The target is a bacterial DUF7718 domain-containing protein.

Target sequence: MKRKEFFKILDREGFDRLRVRLEIDKGELINIIVQYESLIDNKWTAIIRYDIEHGFFHRDMITPKGEKIKTPIDISDLNSATIYAEQDIKDKWEYYKQRYLKELKR

Starting binder sequence: QPLTHANLVAKAERIRKRLEALARKRPGSQRVAGVLELHLITQKVHNESDDHSEFILNKFNDAFDLAEAWVTAAEAQ

In silico complex, binder last:
Amino acid sequence: MKRKEFFKILDREGFDRLRVRLEIDKGELINIIVQYESLIDNKWTAIIRYDIEHGFFHRDMITPKGEKIKTPIDISDLNSATIYAEQDIKDKWEYYKQRYLKELKR
Amino acid sequence: QPLTHANLVAKAERIRKRLEALARKRPGSQRVAGVLELHLITQKVHNESDDHSEFILNKFNDAFDLAEAWVTAAEAQ
Repeated sequence: MKRKEFFKILDREGFDRLRVRLEIDKGELINIIVQYESLIDNKWTAIIRYDIEHGFFHRDMITPKGEKIKTPIDISDLNSATIYAEQDIKDKWEYYKQRYLKELKR
Repeated sequence: QPLTHANLVAKAERIRKRLEALARKRPGSQRVAGVLELHLITQKVHNESDDHSEFILNKFNDAFDLAEAWVTAAEAQ
């Protein structure tokens, strides 16, 4: 089993990134994490996390208090799940960030 | 250019050199330093990978394309 973890830059300022972790066995994905992180108060902060923990592919929206709003996503193929998760974050990271920041101010 | 491990090694190295040149021009920039750090992590993981499937290579190429776009925009400033 082989594990790769790397980053993709999302913004011109360099404060918003995608973390990708892939676990591969015999040429097949067996686990994935796709996570949106933002640099908030000088700390890299997870805001959105896609993974297959608990036996199903889902999105966690993470609140400033550490609560997770879990949404199952009906995709069983891990290659397709990775593509979906990356595209969702690329399309919506600004929305997710603003929602997080609004809750942080409360 | 064909999507191969060797071509991505070369692409990542060209991006690293451009980021290092920006870091020398802007030695106090935490943005440039941070982007360079992320690129170095991704470059190391790619270069050391023995999984050269098209799916995996596409994932690294996407990361390098995003870093290249960032450095291109930063160089124009």

All structures and binding outcomes described here come from computation, and none has been measured.

What happens when Val45, in the binder's second helix, becomes a small polar residue through Val45Ser?

Prediction: The variant is predicted to bind far more weakly than the starting design, which remains the current lead. Val45 rests against the target's Lys4, whereas serine gives up that contact and hydrogen bonds to the backbone of target Glu5. Elsewhere, binder Asp51 meets target Ile24, and binder Lys59 loses a backbone hydrogen bond with target Lys8. The new polar bond seems a poor substitute for nonpolar contact with the long lysine side chain.

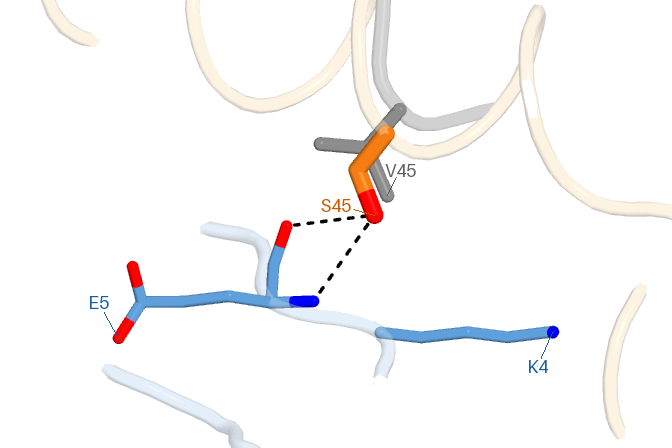
Val45Ser is shown with the old side chain in gray, the new one in orange, and target residues Lys4 and Glu5 in blue. In every panel, a dashed line is a polar contact in that particular model; the text follows the consensus of the predictions, so the two can differ.

How does Ile56Met, which puts a more flexible side chain in the binder's third helix, compare?

Prediction: Predicted affinity is about the same, and the edit is not kept. Both side chains touch the target's Lys4, but methionine reaches target Leu22 in place of Ile24, while binder Phe60 loses contact with Lys4. One hydrophobic partner appears to stand in for another.

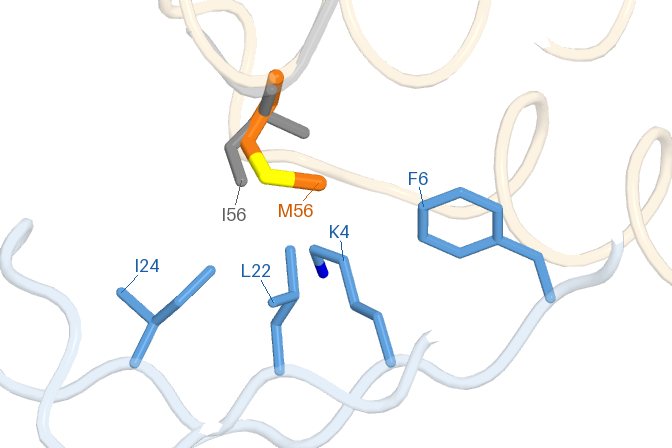
Ile56Met is shown among target residues Lys4, Phe6, Leu22 and Ile24.

What comes of adding a side chain to the binder's second helix with Gly34Asn?

Prediction: The edit is computed to be favorable, and this variant becomes the current lead. Glycine has no lasting contact with the target, while asparagine just brushes the target's Gly14, Phe15, Leu39 and Trp44. Such faint contacts do not fully explain the gain. Replacing a flexible glycine may also steady the helix.

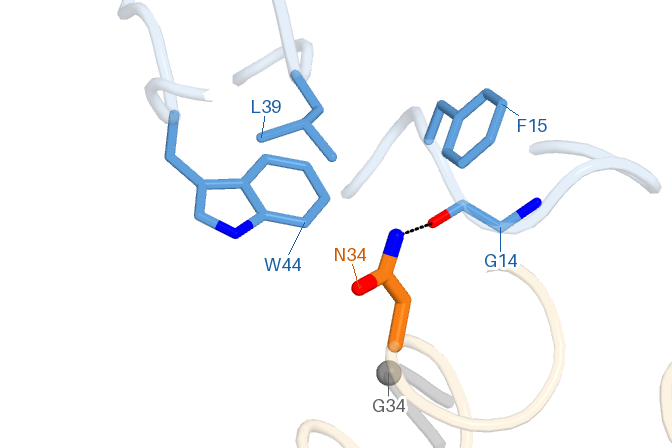
Gly34Asn appears with target residues Gly14, Phe15, Leu39 and Trp44.

What if an acid in the binder's third helix gives way to an aromatic ring, as in Asp62Phe?

Prediction: This variant scores far below the current lead, so aspartate stays. Asp62 lies against the target's Lys8 and forms salt bridges with both Lys8 and Lys90, although the like-charged target Glu86 is close. The variant cannot be placed reliably on the target, so its contacts are unknown. Phenylalanine cannot pair with the lysines' charges, which is a plausible cause.

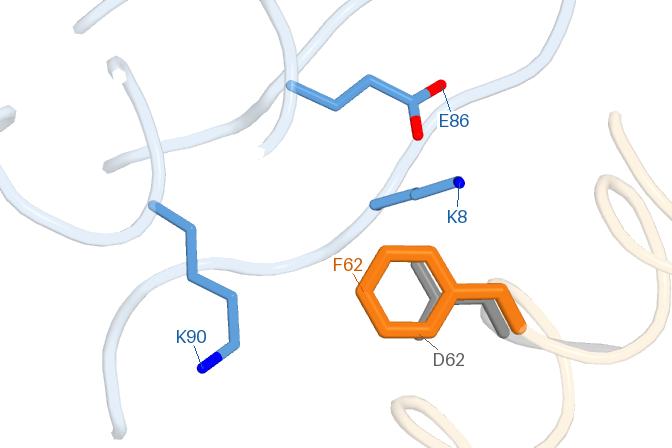
Asp62Phe is drawn beside the target's Lys8, Glu86 and Lys90.

In the same helix, how does the binder respond when Phe60Lys exchanges a ring for a positive charge?

Prediction: Predicted affinity is much lower, and the edit is dropped. Phe60 sits against the target's Lys4 and Phe6. Lysine retains only the Phe6 contact, while binder Asp51 now touches Lys4. A broad ring probably covers this surface better than a thin chain, and a positive charge may be unwelcome among the target's lysines.

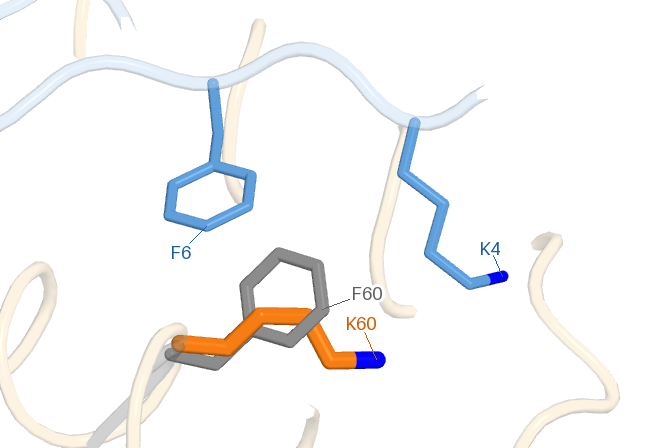
Phe60Lys is shown next to target residues Lys4 and Phe6.

What does Ala63Trp, a large increase in size in the binder's third helix, do?

Prediction: The predicted effect is strongly negative, and alanine is retained. Its methyl group lies against the target's Lys8. With tryptophan, the modelled complex is too uncertain for contacts to be read. One possibility is that the helix runs too close to the target here to admit a bulky ring.

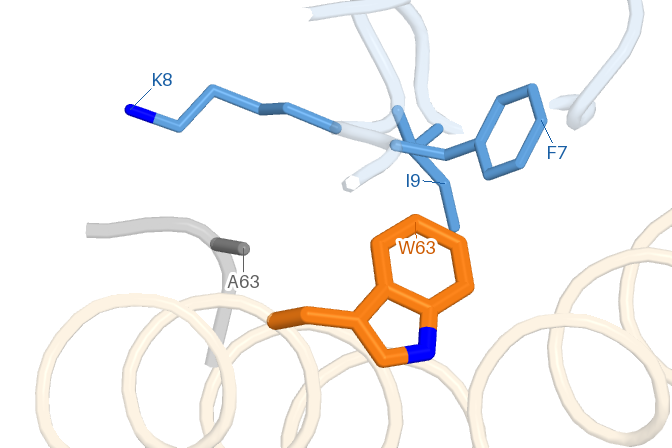
Ala63Trp appears alongside target residues Phe7, Lys8 and Ile9.

How does a polar amide fare near the start of the binder's third helix, in Phe55Gln?

Prediction: The variant is predicted to bind much more weakly and is set aside. Phe55 nestles among the target's Leu29, Asn79, Thr82 and Ile83. Glutamine keeps only Asn79, to which it also hydrogen bonds. Binder Lys59 is affected too, moving away from target Lys8, touching Leu22 and losing its contact and salt bridge with Glu86. The likely lesson is that a hydrogen bond does not repay uncovering a largely hydrophobic patch.

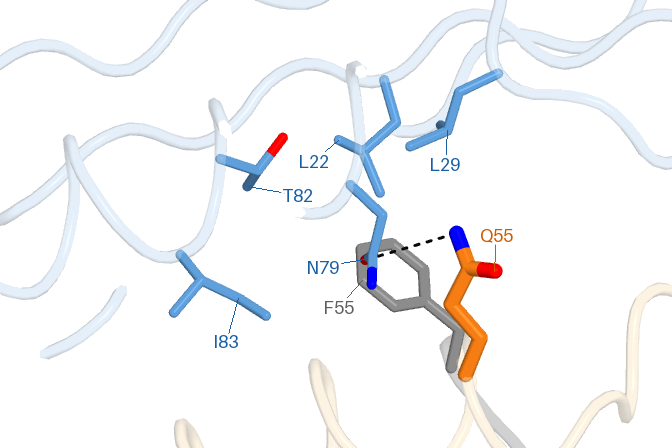
Phe55Gln is drawn with the target's Leu22, Leu29, Asn79, Thr82 and Ile83.

What follows from shortening a side chain in the binder's second helix with Leu38Ala?

Prediction: Predicted affinity is higher, and Leu38Ala joins Gly34Asn in the current lead. Leucine contacts the target's Phe7 and Arg17, while alanine touches only Phe7. Nearby, binder Asn34 settles against target Trp44, and binder Arg31 leaves target Phe15. Leucine may have been crowding this spot, so that trimming it lets the helix sit more comfortably.

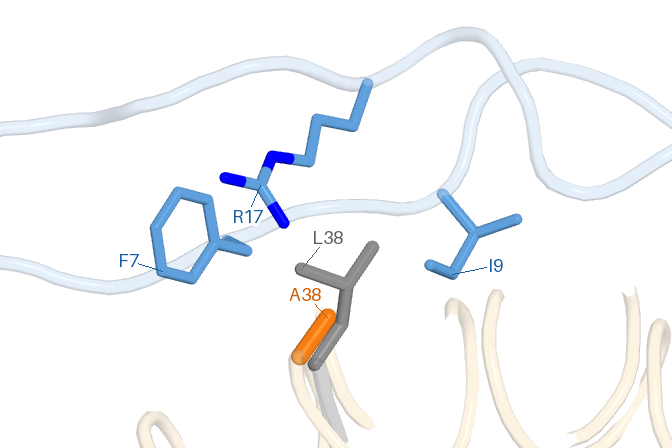
Leu38Ala is shown with target residues Phe7, Ile9 and Arg17.

Early in that helix, what is the effect of trading charge for aromatic surface with Arg31Trp?

Prediction: The edit is computed to be highly unfavorable and is not carried forward. Binder Arg31 lies along the target's Glu13, forms a salt bridge with it and hydrogen bonds to the backbone of target Arg12. Tryptophan touches Glu13 and Phe15 but makes neither polar link, and binder Lys59 loses its backbone hydrogen bond with target Lys8. This target loop apparently favors a positively charged hydrogen bond donor over added ring surface.

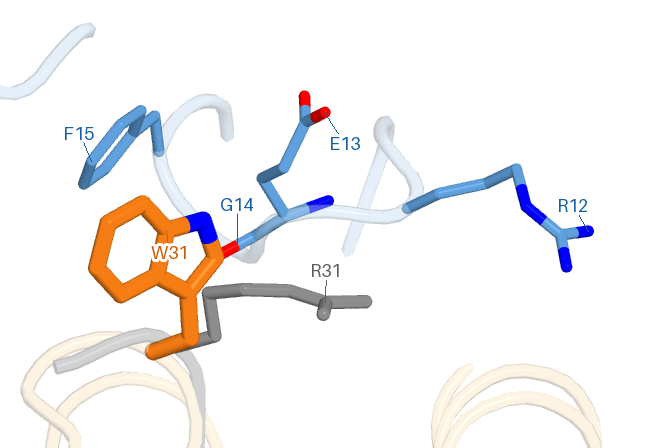
Arg31Trp appears with the target's Arg12, Glu13, Gly14 and Phe15.

Does lengthening an acid with Asp50Glu, in the loop between the binder's second and third helices, change anything?

Prediction: The variant scores about level with the current lead, which keeps aspartate. Either acid forms a salt bridge with the target's Lys2, though glutamate no longer packs against it. Binder Asp51 gains contact with target Ile24, and binder Arg31 loses its hydrogen bond to the backbone of target Arg12. The preserved charge pair may be why so little changes.

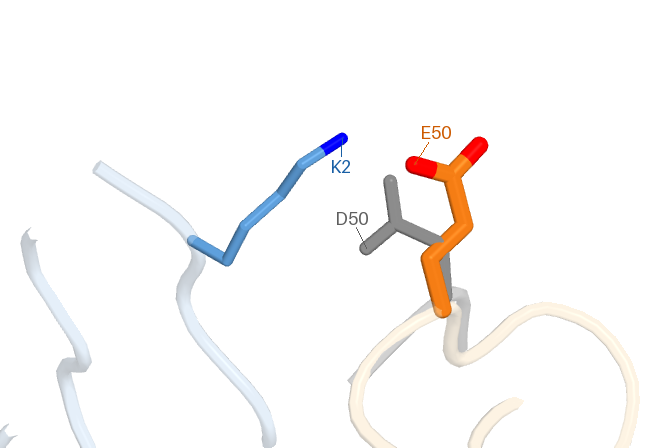
Asp50Glu is drawn next to target residue Lys2.

What happens when Lys59Gln removes a charge from the binder's third helix?

Prediction: This variant is predicted to bind more tightly and becomes the current lead. Lys59 forms a salt bridge with the target's Glu86, but also holds its positive charge near target Lys8. Glutamine hydrogen bonds to both, while preserving the contact with target Phe6 and the backbone hydrogen bond with Lys8. Binder Asp51 also picks up target Ile24. Relief from repulsion, together with the new hydrogen bonds, seems to outweigh the lost salt bridge.

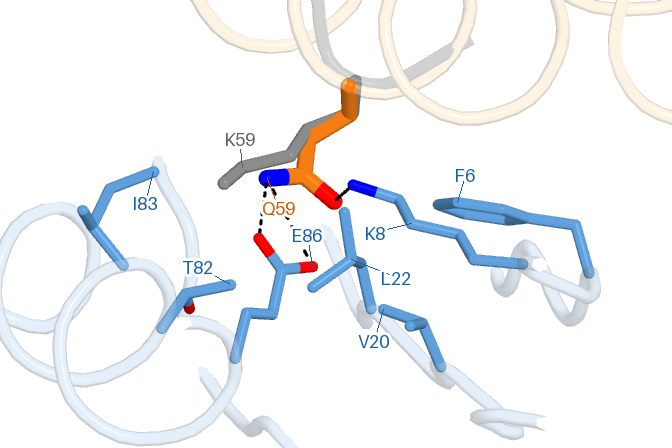
Lys59Gln is shown among target residues including Phe6, Lys8 and Glu86.

How does Thr42Tyr, which places an aromatic ring in the binder's second helix, turn out?

Prediction: Predicted affinity is far lower, so threonine stays. Thr42 touches the target's Phe6 and hydrogen bonds to the backbone of Phe7, on a target strand. Tyrosine contacts both phenylalanines but loses the bond. Binder Asn34 also parts from target Trp44, and binder Asp51 from target Ile24. Threonine's hydroxyl probably sits at a suitable distance from the strand, while the larger tyrosine disturbs the surrounding fit.

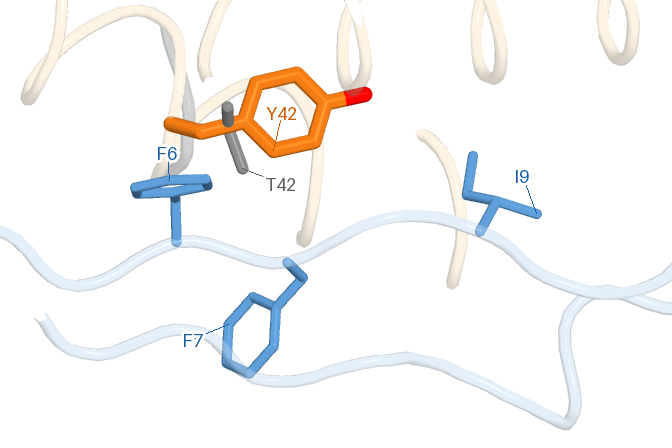
Thr42Tyr appears beside target residues Phe6, Phe7 and Ile9.

What if Leu66Asn makes a hydrophobic position in the binder's third helix polar?

Prediction: The predicted effect is roughly neutral, and the current lead is unchanged. Leucine leans on the target's Lys8. Asparagine instead touches target Ile9 and hydrogen bonds to its backbone, an exchange that appears to be about even.

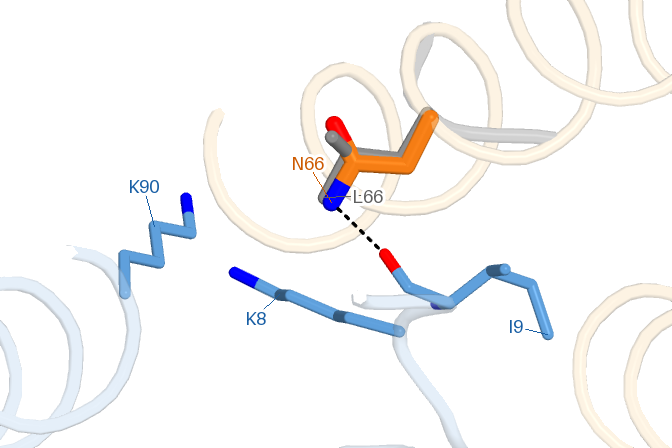
Leu66Asn is drawn with the target's Lys8, Ile9 and Lys90.

What does a long, positively charged side chain do in the loop after the binder's second helix, as in Ser49Arg?

Prediction: The variant scores far below the current lead and is discarded. Ser49 hydrogen bonds to the target's Lys4. With arginine, the binder is modelled in a different placement, where the new side chain forms salt bridges with target Glu67 and Glu103. Arginine's size and charge may be poorly tolerated near Lys4. The new salt bridges belong to another arrangement, so they cannot be read as additions to the original interface.

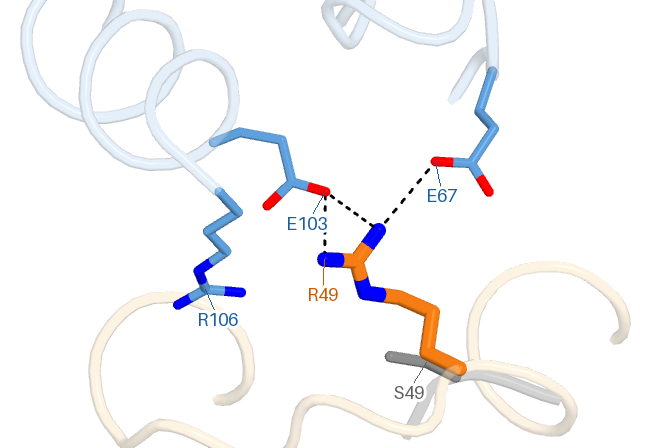
Ser49Arg is shown with the old binder overlaid on the new placement, near target residues Glu67, Glu103 and Arg106.

What results from removing the side chain at binder position 38 altogether, with Ala38Gly?

Prediction: Predicted affinity hardly moves, and alanine remains. Alanine rests against the target's Phe7, which glycine only grazes. Taken with the leucine result, this suggests that avoiding bulk here matters more than the contact made by the methyl group.

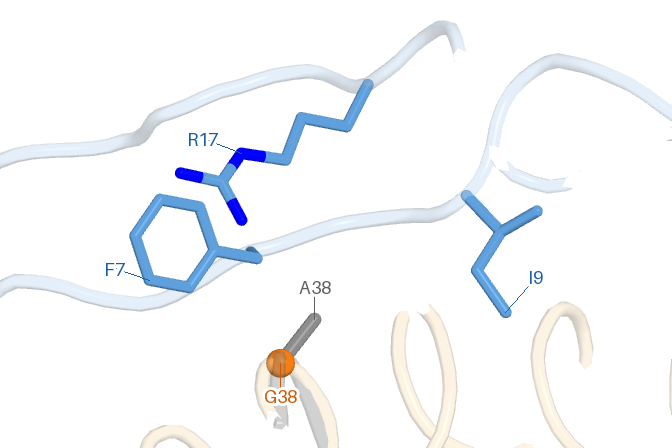
Ala38Gly appears with target residues Phe7, Ile9 and Arg17.

How does binder position 59 take a negative charge, introduced by Gln59Glu?

Prediction: The edit is computed to be about neutral, so the current lead keeps glutamine. Glutamate preserves the contact with target Phe6 and the backbone hydrogen bond with target Lys8. It forms a salt bridge with Lys8 but brings a like charge near target Glu86, and these effects may cancel. Between such oppositely charged neighbors, the amide and the acid both seem better suited than the original lysine.

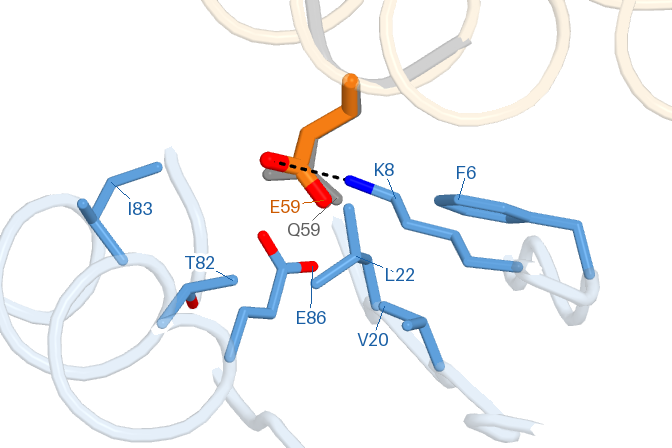
Gln59Glu is drawn among target residues including Phe6, Lys8 and Glu86.

Near the start of the binder's second helix, what is the effect of the more hydrophobic Gln30Met?

Prediction: The variant is predicted to bind about as tightly as the current lead and is not adopted. Glutamine lies against the target's Phe15, while methionine makes only glancing contact with it. That contact probably contributes little.

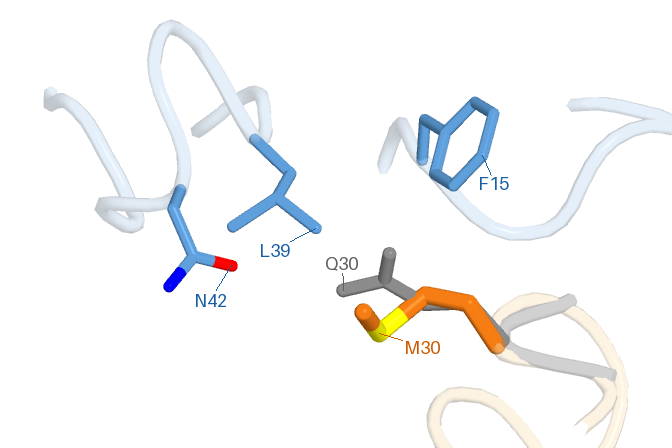
Gln30Met is shown near the target's Phe15, Leu39 and Asn42.

How does Leu66Val, with its shorter nonpolar side chain, fare in the binder's third helix?

Prediction: Predicted affinity is essentially unchanged, and leucine stays. Valine keeps leucine's contact with the target's Lys8 and also reaches target Ile9, with no evident benefit. Since leucine, asparagine and valine all perform alike, this position appears tolerant.

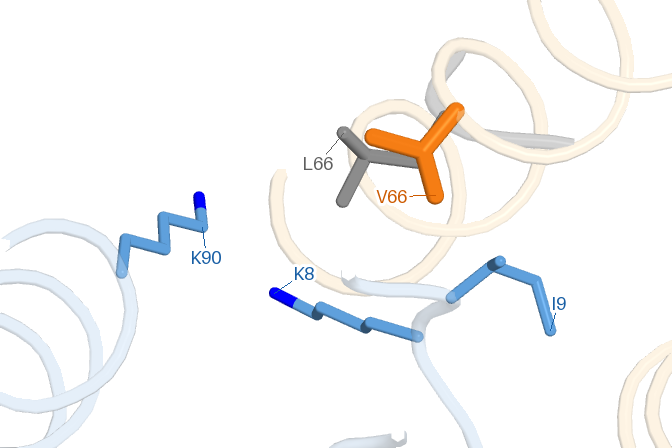
Leu66Val appears beside target residues Lys8, Ile9 and Lys90.

The best design overall carries Gly34Asn, Leu38Ala and Lys59Gln. Its predicted affinity is far higher than that of the starting design, and its interface is modelled with confidence.

Final binder sequence: QPLTHANLVAKAERIRKRLEALARKRPGSQRVANVLEAHLITQKVHNESDDHSEFILNQFNDAFDLAEAWVTAAEAQ

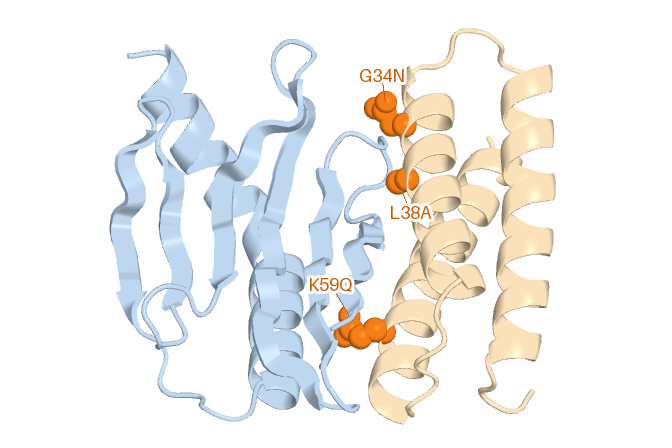
The whole final complex is shown with the target in pale blue, the binder in pale orange and the side chains that differ from the start as orange spheres.

The predictions favor a binder whose second and third helices cover the target's strand from Lys4 to Ile9, with nonpolar side chains at key points. Binder Val45 and Phe60 cover target Lys4, with Phe60 also on Phe6, and binder Phe55 occupies the target patch formed by Leu29, Asn79, Thr82 and Ile83. The polar or charged replacement tried at each of these positions is computed to be very costly.

Around those contacts, the predictions favor polar groups matched to their partners: binder Arg31 with target Glu13, binder Asp62 with target Lys8 and Lys90, and the small hydroxyl side chains of binder Thr42 and Ser49 with the target's Phe7 backbone and Lys4, respectively. Asparagine suits binder position 34, where in the final design it hydrogen bonds to the backbone of target Gly14 and rests against Trp44. At binder position 59, glutamine links target Lys8 and Glu86, and glutamate does about as well. Binder positions 38 and 63 are best kept small, while 30, 50, 56 and 66 accept the replacements tried.

The predictions argue against lysine at binder position 59 or 60, and against bulky side chains at 42, 49 and 63. They also disfavor trading the salt bridges at binder positions 31 and 62 for aromatic rings, or the nonpolar contacts at 45 and 55 for hydrogen bonds.